# Pairing a minibinder with the tail of a Rab GTPase

A positively charged lysine sits midway along a strand near the C-terminus of the target, a Rab GTPase from Euplotoides octocarinatus. A 75-residue minibinder lays its own first strand alongside. Nothing here comes from an assay: every structure and every effect on binding is a model's prediction.

Target sequence: MEEVDSQKLDYLFKVLLVGNSGAGKTSIIYRLVGSNFNEDLSPTKGIDFRTKDYLIDLKSVKLHIWELPRAENSKSVTSIYMKNCSCVIVVYDITDKESLEWIDQWFLYASPQIPEGCVKILCGNKLDLLNERAITTEEGISKADQYNMYYYETSALEGVDIDDMFEITTKEMKIRKDNDTLKTTFVKDSFYLRYNKSLKIKKKKWC

Starting binder: MRIELYRDRETGNIRRVVIYFRDRRGKRNIHQIDLRDSPNSYDLDWLRRRLERFFRRYDIPRSDQRAIFRFVFDR

Co-folded model of the target and the binder:
Amino acid sequence: MEEVDSQKLDYLFKVLLVGNSGAGKTSIIYRLVGSNFNEDLSPTKGIDFRTKDYLIDLKSVKLHIWELPRAENSKSVTSIYMKNCSCVIVVYDITDKESLEWIDQWFLYASPQIPEGCVKILCGNKLDLLNERAITTEEGISKADQYNMYYYETSALEGVDIDDMFEITTKEMKIRKDNDTLKTTFVKDSFYLRYNKSLKIKKKKWC
Amino acid sequence: MRIELYRDRETGNIRRVVIYFRDRRGKRNIHQIDLRDSPNSYDLDWLRRRLERFFRRYDIPRSDQRAIFRFVFDR
Repeated sequence: MEEVDSQKLDYLFKVLLVGNSGAGKTSIIYRLVGSNFNEDLSPTKGIDFRTKDYLIDLKSVKLHIWELPRAENSKSVTSIYMKNCSCVIVVYDITDKESLEWIDQWFLYASPQIPEGCVKILCGNKLDLLNERAITTEEGISKADQYNMYYYETSALEGVDIDDMFEITTKEMKIRKDNDTLKTTFVKDSFYLRYNKSLKIKKKKWC
Repeated sequence: MRIELYRDRETGNIRRVVIYFRDRRGKRNIHQIDLRDSPNSYDLDWLRRRLERFFRRYDIPRSDQRAIFRFVFDR
């Protein structure tokens, strides 16, 4: 059943959005892809995915973007969606403290199911208008650090931050995939530049 | 900023440089240079020119440029 066409796809990545009901998962996906609908639906769970295409370093990359159903947080459903996942985006509503606390509950059963090498992102959504913000950016960063996630704040009303989050994350997914391919032949060396005290920039702990 | 350098395990030839940085607006960005894209494969002059282009595009300070060059070329 596998077929290669003349416009062959170089990379396919599965991205999963999770978050408490009302956090804005569907709105984020809509802002990224618009109303493009992929008819390859999960047959038994009523779950849709959307696609987004990128060209990165002349390589074609396709994302399959899945959303867990609202309130469907069972271990079995999560396990199905997490299989072969390249990125999980945990979405919370910055005006709703319960949406942030939900994350701790979700990680209790999700952590062992997250694939090694999966990019983890915490997304504080609904930064529009700034009214009724209940969770500070610093609190969001702290939660992301607790679970070793990258942190973004986005607005479903304004798509620019959403586009940036997905584009940069897609680049990182490709790099991680390429690293797995290269590790038997290539040696990686790393250099960290600019932990510079004289600039009065707060030090950040990096692994 | 973090710089990753990939070298062939047997030859030591540089295959890839990946730079994780923040642009002037504080946004995360990633820049990758793959030497398979060079005209002569593993062309170090080509790599230097691509790094110089990156430095100009993102206004990388001269001291950082020198540190990156040292890391990449003065192995």

At the start, binder Met1, Ile3, Leu5 and Arg7 form backbone hydrogen bonds with target Leu193, Phe191, Asp189 and Val187, respectively. The binder's second helix covers target Phe191 and Leu193, while its third strand meets a target helix at Ile168 and Glu172.

## 1. Arg15→Phe

Is Arg15→Phe, in the binder's second strand, predicted to help or hurt? It helps. The arginine rests against target Phe186, and the phenylalanine keeps that contact while also reaching target Leu182. Both partners are hydrophobic, so an aromatic ring probably suits them better than a charged side chain. Elsewhere, binder Tyr20 gains a hydrogen bond to target Glu172. The replacement is carried forward.

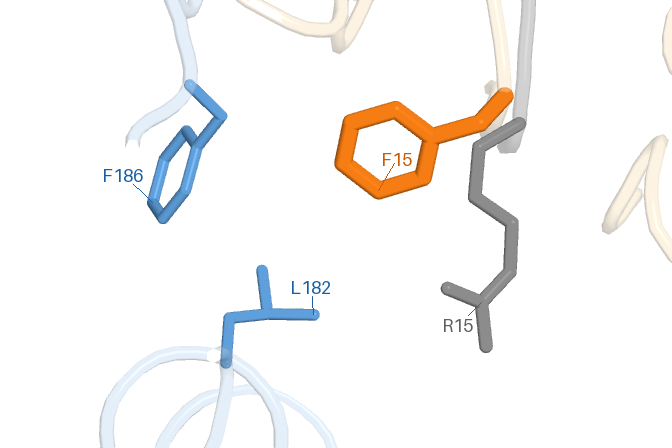
Arg15→Phe beside target Leu182 and Phe186, with the old side chain gray, the new one orange and target residues blue. Throughout, dashed lines are the polar contacts of just the one model drawn; some don't hold up in repeat predictions, and the text doesn't count them.

## 2. Ile3→Val

Plainly put, does Ile3→Val help or harm predicted binding? Neither, really. This first-strand residue holds target Phe191 through a backbone hydrogen bond, which valine preserves. Both side chains are beta-branched and comfortable in strands, which may be why losing a carbon matters little. Ile3 stays.

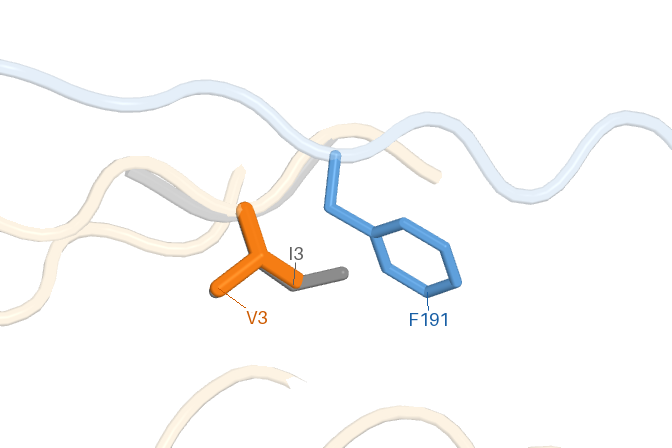
Ile3→Val beside target Phe191.

## 3. Val18→Thr

What does Val18→Thr do to the modelled strength of the complex? Nothing notable. The valine, in the second strand, only grazes target Ile175, and the similarly shaped threonine does the same. So light a contact seems indifferent to a hydroxyl in place of a methyl. Val18 stays.

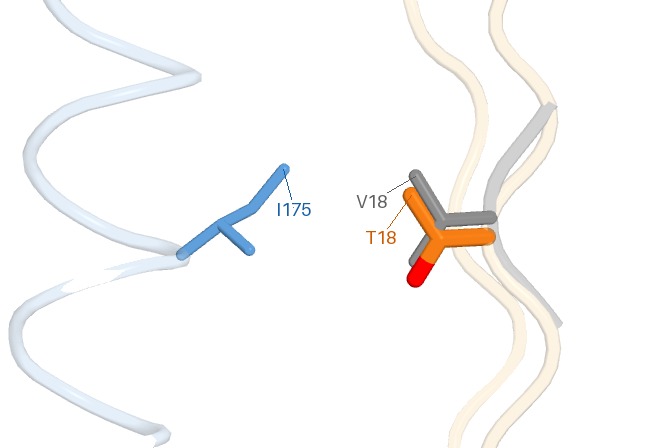
Val18→Thr near target Ile175.

## 4. Glu4→Asp/Asp8→Glu

Is the Glu4→Asp/Asp8→Glu design expected to bind worse than the best design so far? No, better. Binder Glu4 lies against target Lys188 and forms a salt bridge with it. The shorter aspartate keeps both interactions and adds a hydrogen bond to target Ser190. Farther along the first strand, residue 8 skims target Thr184 and Thr185 either way, and as glutamate also brushes Phe186.

The new hydrogen bond is a plausible source of the gain, but neither replacement is tested alone, so neither can take the credit. Both are carried forward.

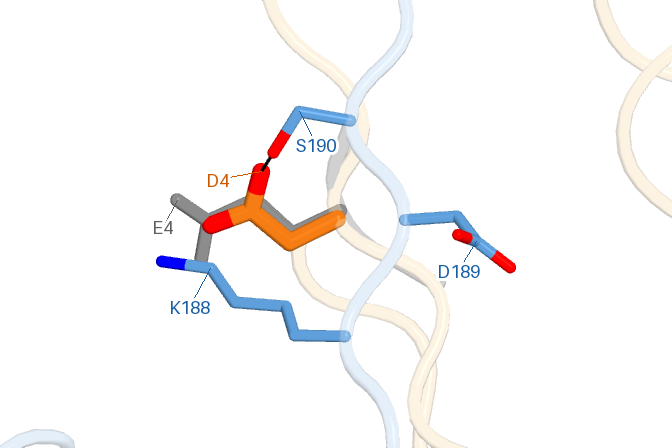
Glu4→Asp with target Lys188, Asp189 and Ser190.

## 5. Ser63→Arg

In which direction does Ser63→Arg push predicted binding? Nowhere; it stays about level. The serine, in the second helix, has no lasting contact with the target. Arginine brings a positive charge close to target Lys197, but two flexible side chains can perhaps avoid each other at little cost. Ser63 stays.

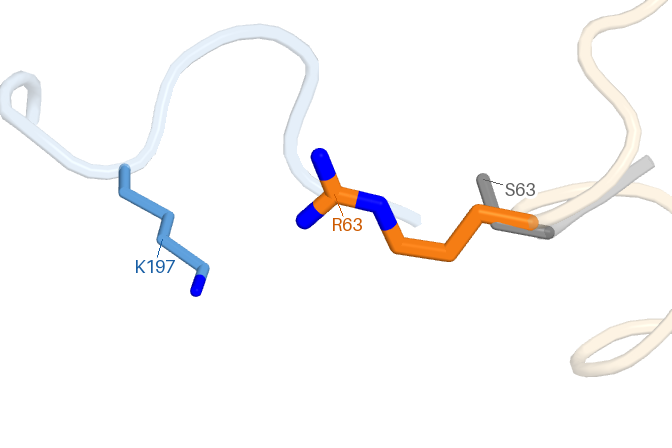
Ser63→Arg near target Lys197.

## 6. Tyr6→Phe

Does Tyr6→Phe help or hurt in the model? It hurts badly. From the first strand, the tyrosine hydrogen-bonds to target Asn179 and nestles among Asn179, Phe186 and Lys188. With phenylalanine, the binder cannot be placed reliably, so there are no new contacts to inspect. Only the hydroxyl is missing, which suggests that it matters without showing why. Tyr6 stays.

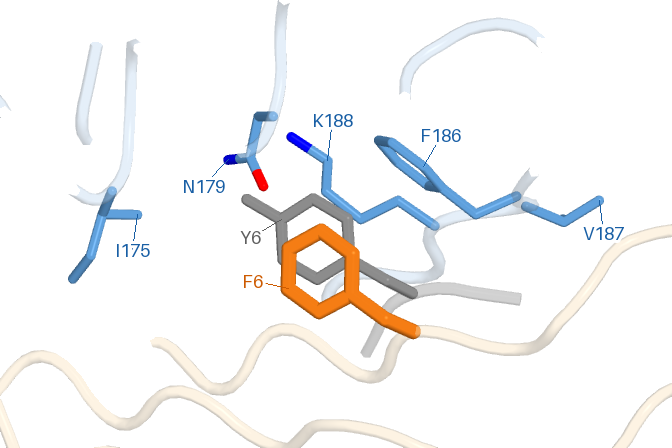
Tyr6→Phe among target Ile175, Asn179, Phe186, Val187 and Lys188.

## 7. Tyr6→Trp/Val18→Thr

Put simply, does Tyr6→Trp/Val18→Thr help or harm computed binding? It harms it. The larger ring keeps the tyrosine's neighbours and spreads to target Leu182 and Val187, but makes no hydrogen bond to Asn179. Binder Val18, which now sits against target Ile175, gives way to a threonine that hardly reaches it. Binder Tyr20 also loses its hold on target Glu172 and Trp206.

Broader contact apparently fails to repay these losses, though this design alone cannot divide the blame. Neither replacement is kept.

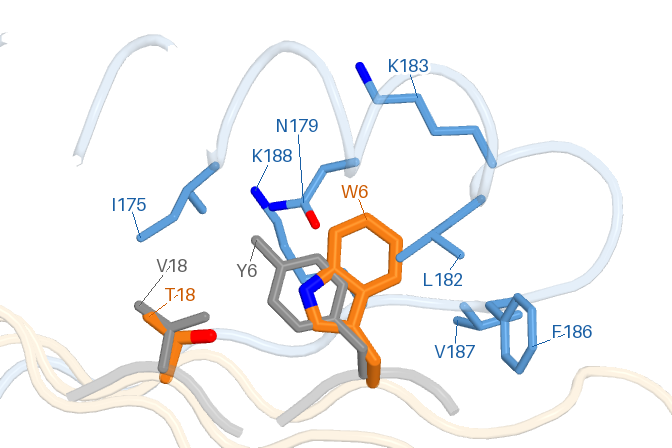
Tyr6→Trp/Val18→Thr with target residues including Ile175, Asn179, Leu182, Phe186 and Lys188.

## 8. Asp4→Gln

What does Asp4→Gln do to the predicted strength of the complex? It weakens it greatly. Aspartate engages target Lys188 and Ser190, whereas the glutamine design yields no trustworthy arrangement of the two chains. Glutamine can form hydrogen bonds but not a salt bridge. Since both glutamate and aspartate pair with the lysine, the missing negative charge is the likely cause. Asp4 stays.

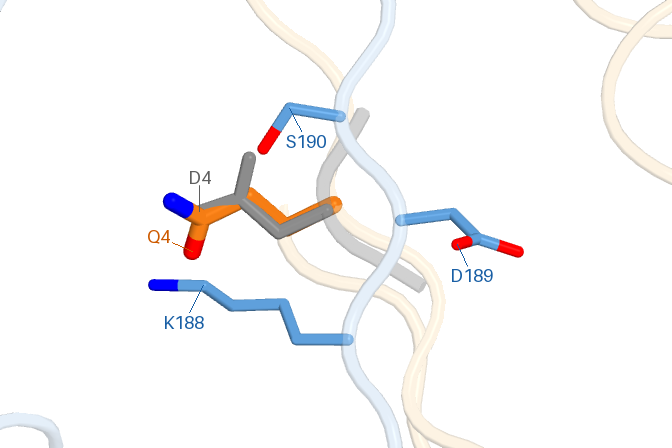
Asp4→Gln with target Lys188, Asp189 and Ser190.

## 9. Tyr6→Trp/Lys27→Arg

Is the Tyr6→Trp/Lys27→Arg design predicted to bind worse? Yes, far worse. In the best design so far, Tyr6 bonds to target Asn179, and Lys27, in the third strand, forms a salt bridge with target Asp164. Arginine retains the charge, but the modelled complex is too uncertain to show whether the bridge survives. Both replacements are dropped.

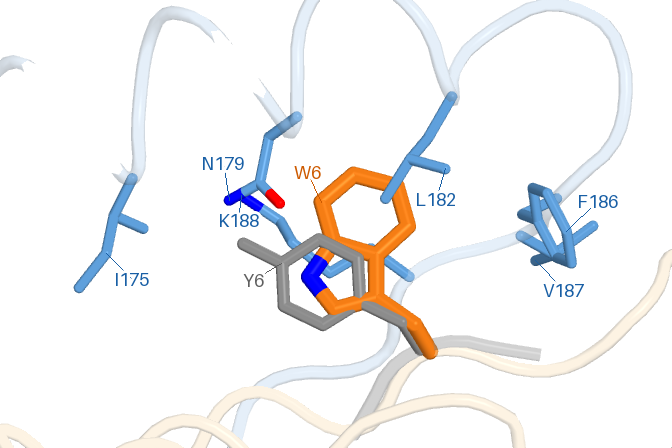
Tyr6→Trp among target Ile175, Asn179, Leu182, Phe186, Val187 and Lys188.

## 10. Tyr6→Trp/Asn29→Gln

Which way does Tyr6→Trp/Asn29→Gln push expected binding? Sharply downward. Asn29, in the binder's third strand, hydrogen-bonds to target Lys171, and glutamine offers the same amide on a longer arm. No dependable binding position emerges, so contacts cannot separate that extra length from the extra bulk at binder position 6. Neither replacement is kept.

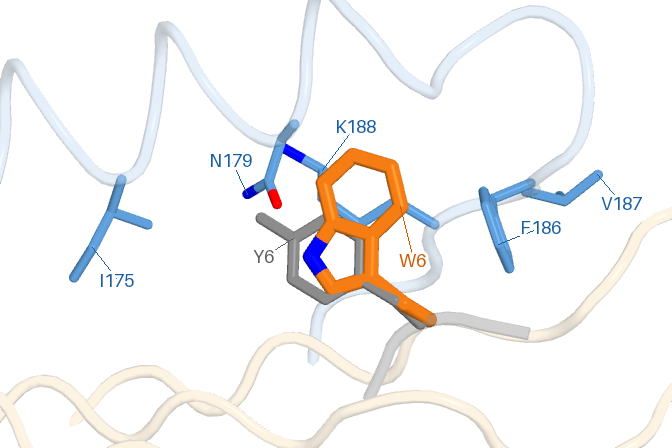
Tyr6→Trp with target Ile175, Asn179, Phe186, Val187 and Lys188.

## 11. Arg28→Gln

Does Arg28→Gln help or hurt predicted affinity? It hurts a great deal. From the third strand, arginine hydrogen-bonds to the backbone of target Tyr151, Trp206 and Cys207, and leans on Tyr152, Trp206 and Cys207. It thus links a target strand to the very end of the target chain.

Glutamine touches only target Tyr150 and Tyr152 and makes none of those bonds. Binder Tyr20 also parts from target Trp206, and binder Phe15 from target Leu182. Arginine's reach and its array of hydrogen-bond donors appear to be what this spot needs. Arg28 stays.

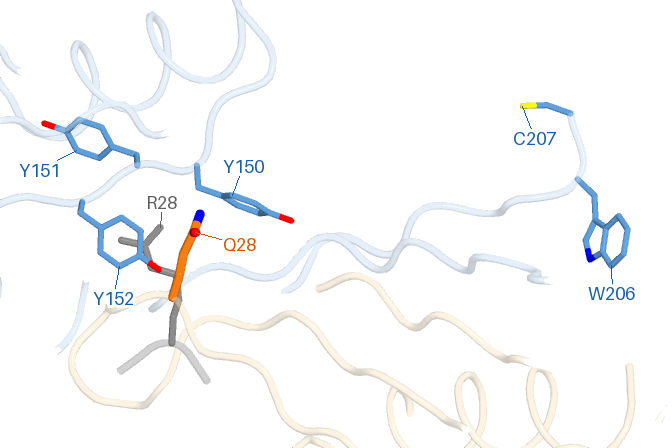
Arg28→Gln with target Tyr150, Tyr151, Tyr152, Trp206 and Cys207.

## 12. Tyr6→Trp

Taken by itself, does Tyr6→Trp help or harm modelled binding? It harms it severely. The tyrosine's fit against target Asn179, Phe186 and Lys188 gives way to a complex the model cannot settle on, perhaps because the bulkier ring carries its polar group in a different place.

Tryptophan alone could therefore account for designs 9 and 10. The contacts do not explain why the loss is milder alongside Val18→Thr in design 7. Tyr6 stays.

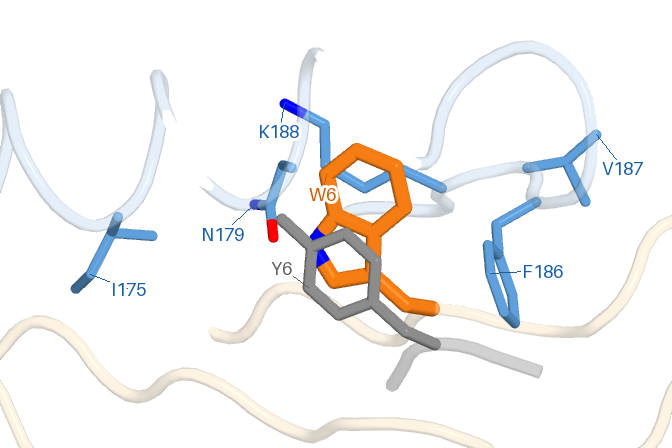
Tyr6→Trp beside target Ile175, Asn179, Phe186, Val187 and Lys188.

## 13. Leu5→Phe

What does Leu5→Phe do to the computed strength of the complex? It weakens it. This first-strand position keeps its backbone hydrogen bond to target Asp189, and the new ring reaches target Phe191. In the binder's second helix, however, Ala67 loses contact with target Phe191, and Phe71 with target Asp189. The ring may be crowding a helix that already covers this surface. Leu5 stays.

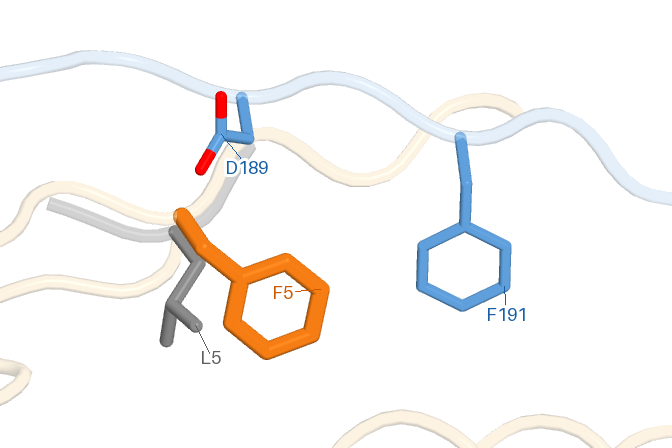
Leu5→Phe beside target Asp189 and Phe191.

## 14. Gln32→Val

Should we expect the Gln32→Val design to bind worse? No, it is predicted to bind better. The third-strand glutamine makes only glancing contact with target Lys174, Ile175 and Asp178, while valine settles against Ile175. A compact, hydrophobic side chain that favors strands probably suits both that partner and the binder's own backbone. The replacement is carried forward.

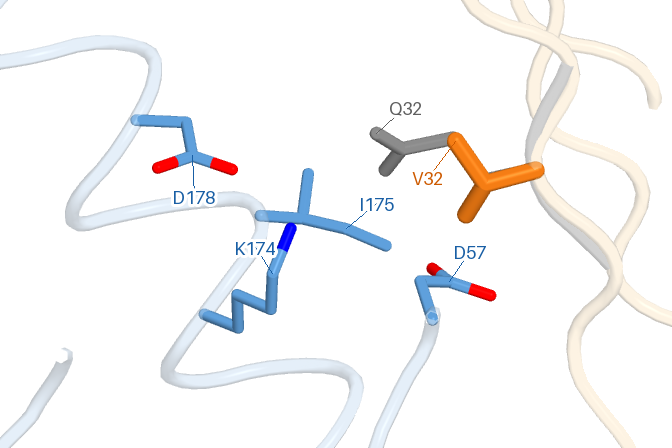
Gln32→Val with target Asp57, Lys174, Ile175 and Asp178.

## 15. Tyr6→Phe

With Val32 in place, in which direction does Tyr6→Phe push predicted binding? Steeply downward. Both rings lie against target Asn179, Phe186 and Lys188, but with phenylalanine, binder Asp4 loses its salt bridge to Lys188.

Here the tyrosine shows no steady hydrogen bond to Asn179, so that bond cannot fully explain the preference. The hydroxyl may instead help organize the polar surroundings of the target lysine. Tyr6 stays.

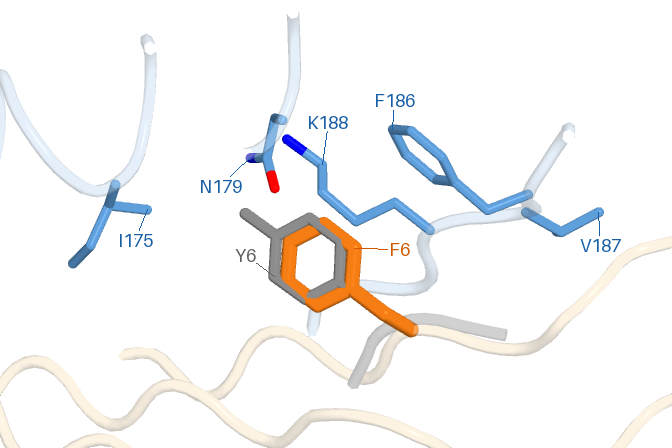
Tyr6→Phe beside target Ile175, Asn179, Phe186, Val187 and Lys188.

## What this target wants from a binder

The best overall is design 14, which carries Glu4→Asp/Asp8→Glu/Arg15→Phe/Gln32→Val and is predicted to bind far better than the starting binder.

Final binder: MRIDLYRERETGNIFRVVIYFRDRRGKRNIHVIDLRDSPNSYDLDWLRRRLERFFRRYDIPRSDQRAIFRFVFDR

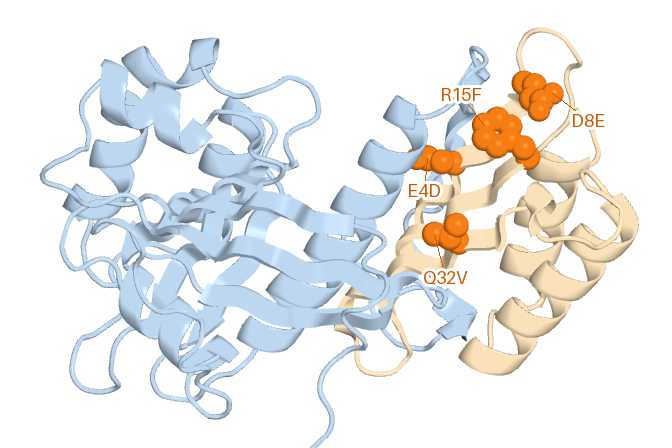
The whole final complex, with the target pale blue, the binder pale orange and side chains that differ from the start as orange spheres.

The predictions favor a first strand paired backbone to backbone with target residues 187 to 193, with a helix covering target Phe191 and Leu193. On that binder strand, they favor an acid at position 4 facing target Lys188, best seen as Asp4 together with Glu8, and tyrosine at position 6. They also favor arginine at binder position 28 to reach the backbone around target Tyr151 and the chain's end. Hydrophobic patches are best met in kind: binder Phe15 against target Leu182 and Phe186, and binder Val32 against target Ile175.

The same predictions argue against phenylalanine or tryptophan at binder position 6, glutamine at 4 or 28, and phenylalanine at 5. Valine at 3, threonine at 18 and arginine at 63 each make little difference on their own.